# Nanobody mutations against a Bacteroidota endonuclease

Target, an endonuclease from Bacteroidota: MGEFVVYILSSYRANKLYTGHTSDLISRIRSHNEFGKGWTARYRPWHVIYMEFYATKQEALCREKWLKSGVGREFIAKNIKFD

Starting nanobody (VHH): EVQLVESGGGLVQPGGSLRLSCAASGFTSSLNLMGWFRQAPGQEREFVALIFLRFDIADYSDSARGRFTISRDNAKNTVYLQMNSLKPEDTGVYFCAAQDGGKRIISLNLDYWGQGTQVTVSS

The site centres on the target's strand from H47 to Y54, flanked by helix residues such as L25, I26 and I29 and by the C-terminal tail. The nanobody's CDR2 lies against the hydrophobic target residues L25, I26, V48, M51 and F53, while CDR3 reaches E52 and F82. Numbering is sequential along each chain and follows no antibody scheme.

Nothing here is measured: all structures and outcomes are computed predictions. Each design is made from and compared with the working design, the best so far, which is initially the starting nanobody.

## Design 1

Q: What does F55W/D59H do?

A: Predicted affinity decreases, so the starting nanobody stays. Its F55 rests against the target's L25, M51 and F53, and its D59 hydrogen-bonds to the target's H47. The variant cannot be placed reliably. Crowding by tryptophan or loss of the hydrogen bond could be responsible.

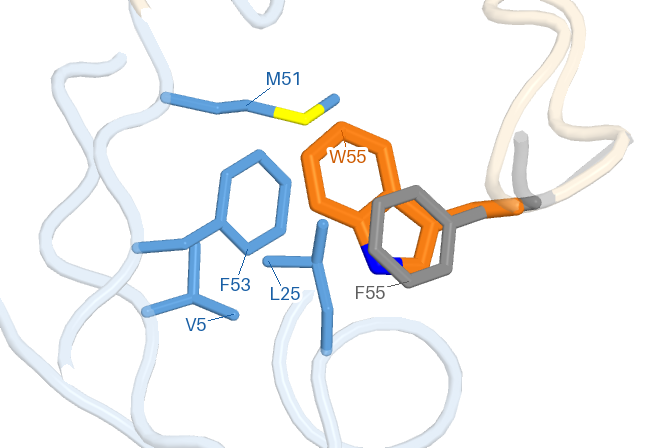
F55W is overlaid on the earlier pose near target L25, M51 and F53, with the old side chain gray, the new one orange and target residues blue. These views use one predicted model apiece and draw its polar contacts as dashes; the description keeps to bonds found in a majority of the models.

## Design 2

Q: How does R54M/S107T fare?

A: Predicted affinity increases, and this becomes the working design. Binder M54 gives up arginine's salt bridge to target E3, but keeps contact with F53 and adds M1. Binder T107 leans on target Y50, whereas serine only grazes I49. Added nonpolar contact at either position may explain the gain.

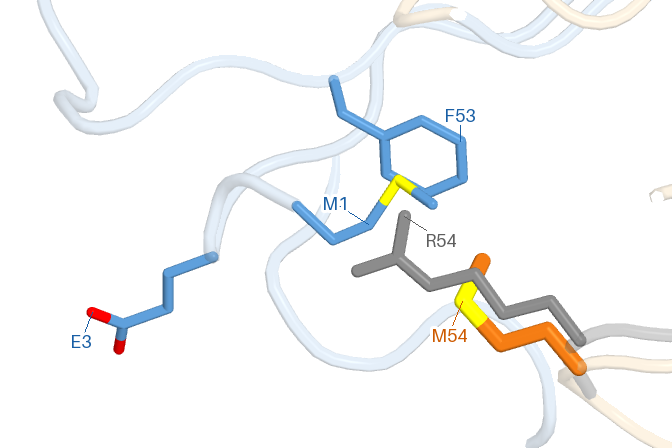
R54M is shown with target M1, E3 and F53.

## Design 3

Q: What follows from T107V/N109K?

A: A large increase in predicted affinity follows, and both mutations are kept. With a methyl replacing its hydroxyl, binder residue 107 shifts from target Y50 to V48 and I49, and forms a backbone hydrogen bond with I49. K109 makes no lasting contact. The backbone bond to target F53 passes from binder R104 to K103, and R104 gains a hydrogen bond to target Y50. CDR3 seems to pair better with the strand, though this design does not separate the mutations.

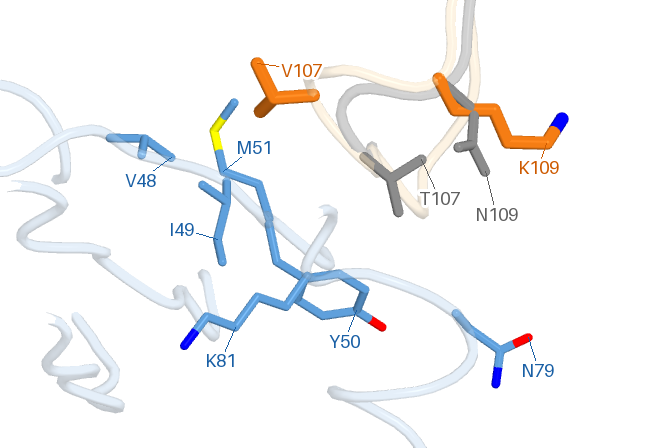
T107V/N109K is shown with target V48, I49, Y50, N79 and K81.

## Design 4

Q: What happens with F55T/I105L?

A: Predicted affinity decreases sharply, and neither mutation is kept. In the working design, F55 touches target L25, I26 and F53, while I105 lies against target M51 and bonds to its backbone. The variant has no dependable pose. Losing the aromatic ring could matter, as could losing isoleucine's preference for a strand conformation.

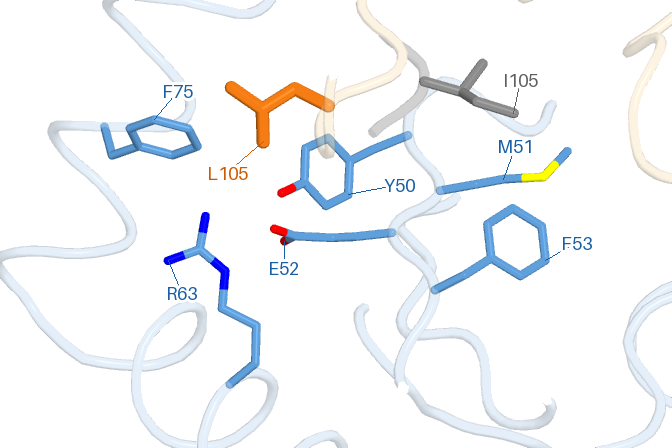
I105L is shown with target Y50, M51, E52 and F53.

## Design 5

Q: How does R104Y/I105M compare?

A: It decreases predicted affinity and is set aside. Binder Y104 still touches target Y50 and E52, but lacks arginine's hydrogen bond to the former and salt bridge to the latter. Binder M105 keeps the backbone bond to target M51 and also reaches F53. The lost polar interactions may outweigh that extra contact.

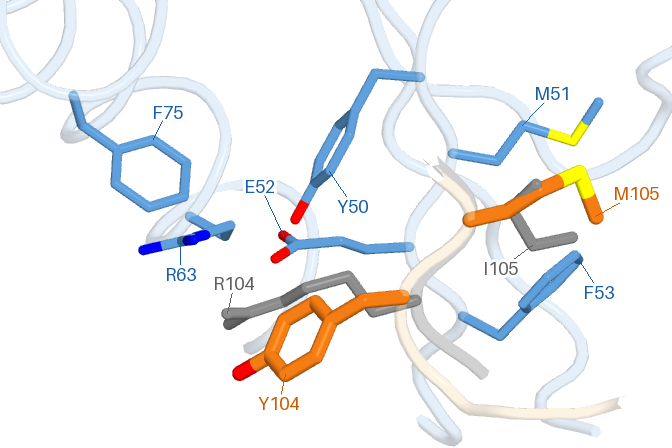
R104Y/I105M is shown with target Y50, M51, E52 and F53.

## Design 6

Q: What does N32F do in CDR1?

A: Predicted affinity increases, and F32 joins the working design. Asparagine has no stable partner, whereas the phenylalanine ring settles onto target M51 and F53. Covering this hydrophobic patch probably drives the gain. Other contacts shift too: binder F55 leaves target F53, while binder F47, K103 and K109 engage target H47, Y54 and N79, respectively.

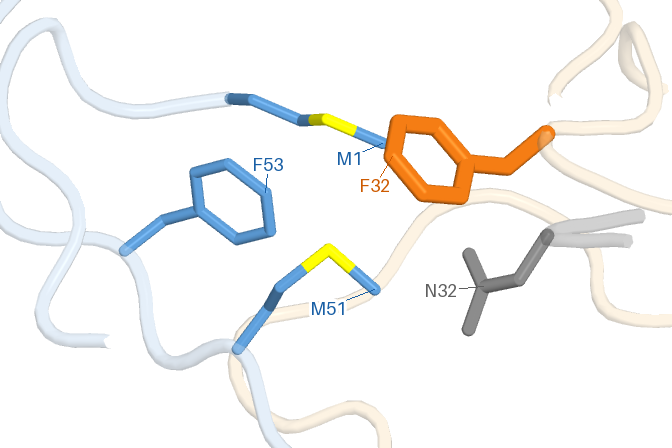
N32F is shown with target M1, M51 and F53.

## Design 7

Q: What is the effect of L108G/K109R?

A: The pair decreases predicted affinity and is dropped. Binder L108 brushes target Y12 and the tail from I80 to D83, but glycine only skims F82. Binder R109 keeps lysine's hydrogen bond to the target's N79 backbone and adds one to that of K78. Glycine's flexibility and missing side chain may cost more than this bond returns.

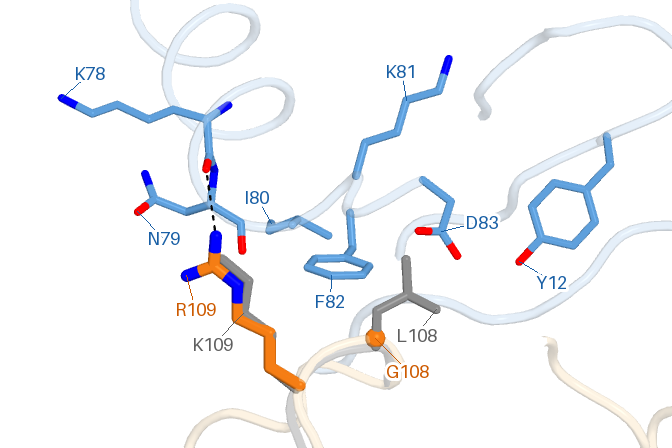
L108G/K109R is shown with target Y12 and K78 through D83.

## Design 8

Q: How does M54R/I57L fare?

A: Predicted affinity is about the same, so the working design stands. Binder M54 has no steady contact by now, and arginine only grazes target F53, without regaining its salt bridge. Binder residue 57 trades contact with target I26 for a light touch on I29. Neither new side chain appears to find a firm partner.

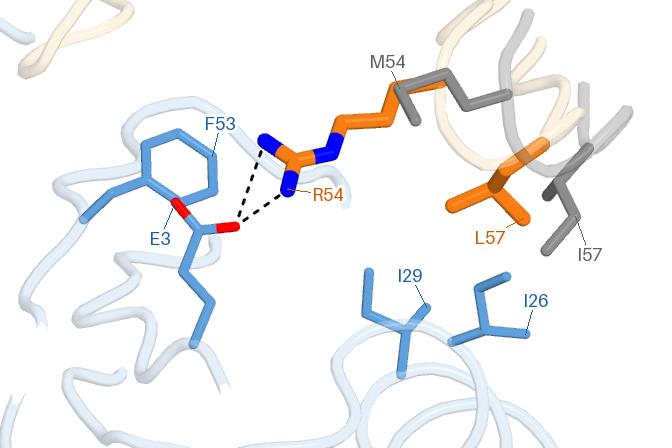
M54R/I57L is shown with target E3, I26, I29 and F53.

## Design 9

Q: What follows from L108D/K109M?

A: Predicted affinity decreases greatly, and the pair is discarded. Binder D108 only skims target K81, and M109 loses lysine's hydrogen bond to target N79 and its contact with D83. Placing a carboxylate beside the partly hydrophobic tail may be costly, although either mutation could contribute.

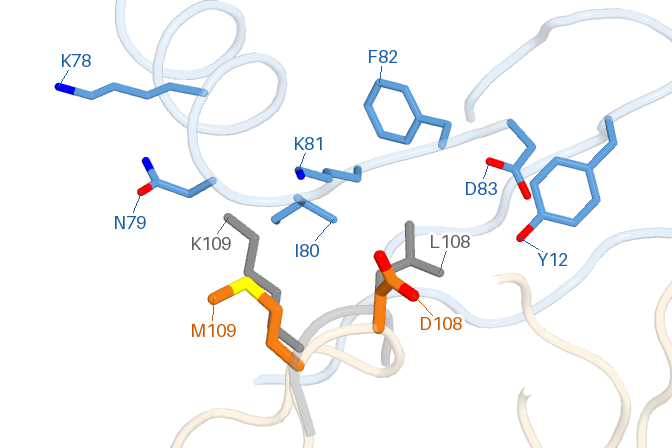
L108D/K109M is shown with target Y12 and K78 through D83.

## Design 10

Q: What does K109N do alone?

A: It leaves predicted affinity essentially unchanged, and the working design keeps K109. Asparagine loses the contacts with target N79 and D83, so these seem dispensable. That points to T107V as the main contributor in design 3, and to the replacement of L108 in designs 7 and 9.

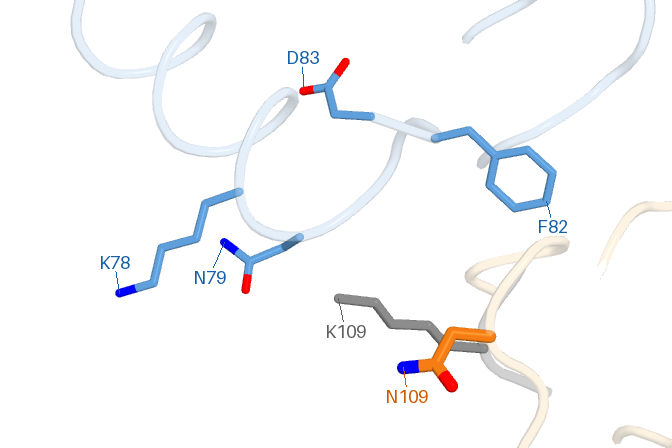
K109N is shown with target K78, N79, F82 and D83.

## Design 11

Q: What happens with K103R/V107S?

A: There is a large decrease in predicted affinity, and the working design stays. Its K103 and V107 make backbone bonds to target F53 and I49, toward opposite ends of the strand. No reliable pose emerges for the variant. Small, polar serine may support this pairing less well than valine, but arginine's share is unknown.

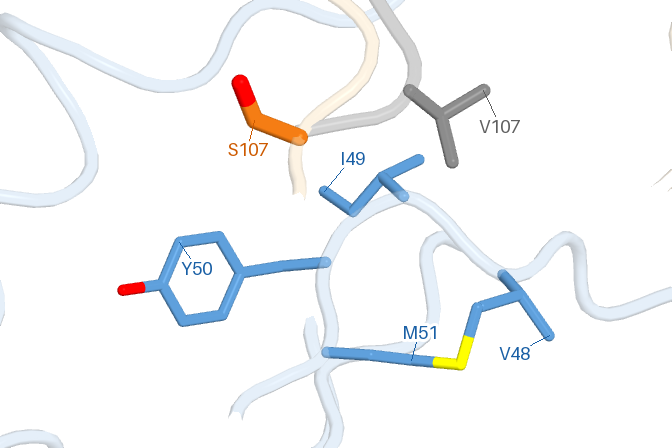
V107S is shown with target V48, I49, Y50 and M51.

## Design 12

Q: How does F52I/K103D compare?

A: Predicted affinity decreases, and neither mutation is carried forward. Binder I52 touches target M51, as phenylalanine does. Binder D103 keeps the backbone pairing with target F53 but loses contact with Y54. Aspartate may be too short, or unwelcome near target E52, and the smaller side chain at binder position 52 may also matter.

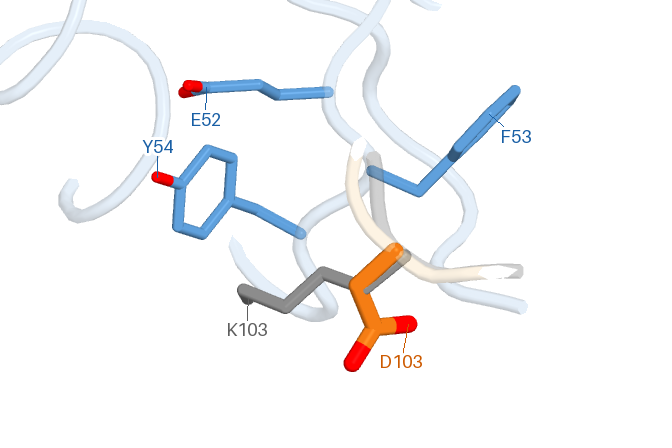
K103D is shown with target E52, F53 and Y54.

## Design 13

Q: What is the effect of I57W/K109N?

A: Predicted affinity increases, making this the working design. Binder W57 spans target I26 and I29, where isoleucine reaches only I26. Binder F52 also regains target V48, and framework D62 hydrogen-bonds to target H47. N109 again loses lysine's contacts. Since K109N alone is neutral, the gain probably comes from the broad indole ring covering more of the helix.

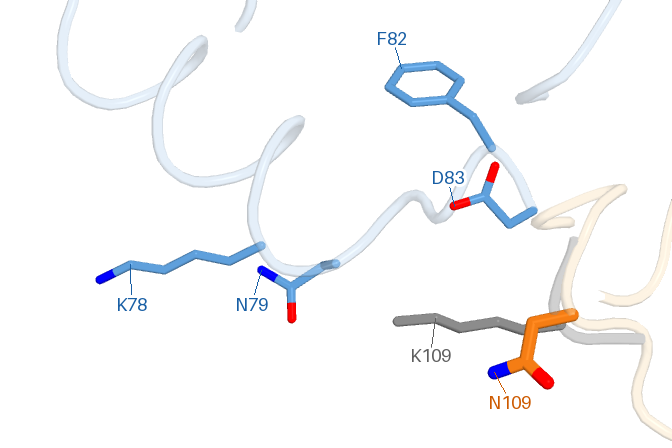
K109N is shown beside target K78, N79, F82 and D83.

## Design 14

Q: What does F52W do?

A: It decreases predicted affinity, so F52 stays. Either ring touches target V48 and M51, but with tryptophan, binder F32 loses M51 while binder F55 gains it, along with target L25. The larger ring may disturb the fit of its aromatic neighbours.

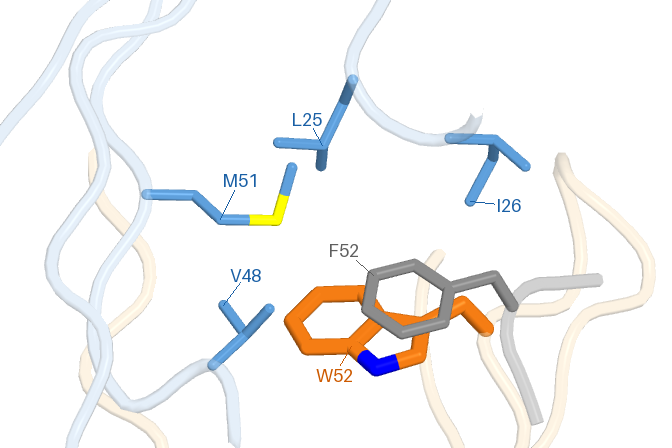
F52W is shown with target L25, I26, V48 and M51.

## Design 15

Q: How does R104E/I105L fare?

A: Predicted affinity decreases steeply, and the pair is rejected. Binder E104 hydrogen-bonds to target Y50, but puts a negative charge beside E52 in place of a salt bridge. Repulsion is a likely cause. Binder L105 preserves the contacts with target M51, yet it also appears in design 4 and may share the blame.

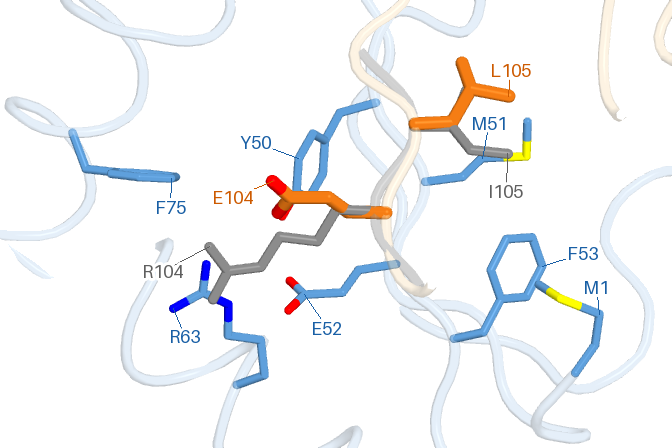
R104E/I105L is shown with target Y50, M51, E52 and R63.

## Design 16

Q: What follows from K103R/V107P?

A: Predicted affinity decreases, and the working design is retained. Binder R103 keeps the backbone bond to target F53 and hydrogen-bonds to Y54 instead of lying against it. Binder P107 touches target V48, I49 and M51, but the backbone bond to I49 disappears. Proline has no amide hydrogen to donate, which plausibly accounts for the decrease, though K103R is never tested alone.

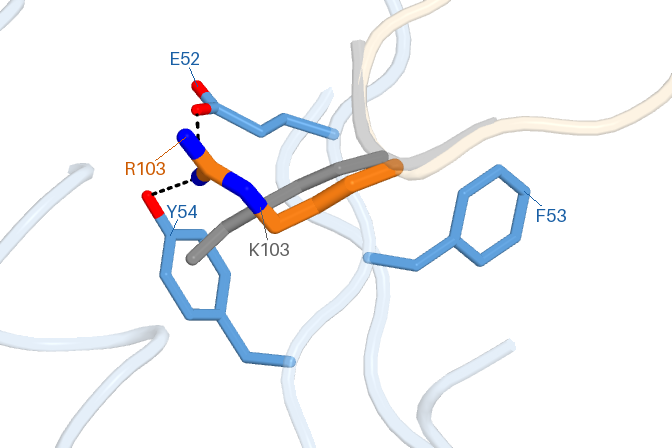
K103R is shown with target E52, F53 and Y54.

## The best design and what the target favors

The highest-ranked nanobody is design 13: EVQLVESGGGLVQPGGSLRLSCAASGFTSSLFLMGWFRQAPGQEREFVALIFLMFDWADYSDSARGRFTISRDNAKNTVYLQMNSLKPEDTGVYFCAAQDGGKRIIVLNLDYWGQGTQVTVSS

It differs from the start by N32F/R54M/I57W/S107V, with a large increase in predicted affinity and a confidently modelled interface.

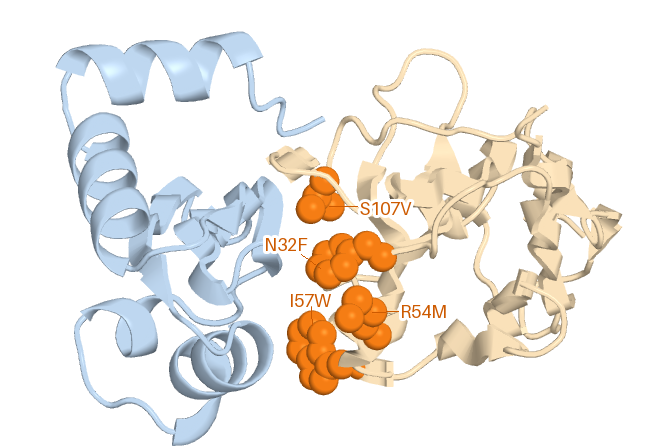
The final complex shows the target in pale blue, the binder in pale orange and the side chains that differ from the start as orange spheres.

The predictions favor a CDR3 that pairs with the target's strand, with binder K103, I105 and V107 bonding to the backbones of F53, M51 and I49. The preferred side chains are β-branched and hydrophobic at 105 and 107, positive at 104 opposite target E52, lysine at 103, and leucine at 108 near target F82.

They also favor aromatic cover for the hydrophobic surface: binder F32 and F52 around target M51, and binder F55 and W57 on the helix at I26. Binder D59 and D62 hydrogen-bond to target H47, while positions 54 and 109 appear more tolerant.

The predictions argue against tryptophan at binder position 52. With less certainty, because these mutations come in pairs, they also disfavor replacing F55, acidic residues at 103, 104 or 108, serine or proline at 107, and glycine at 108.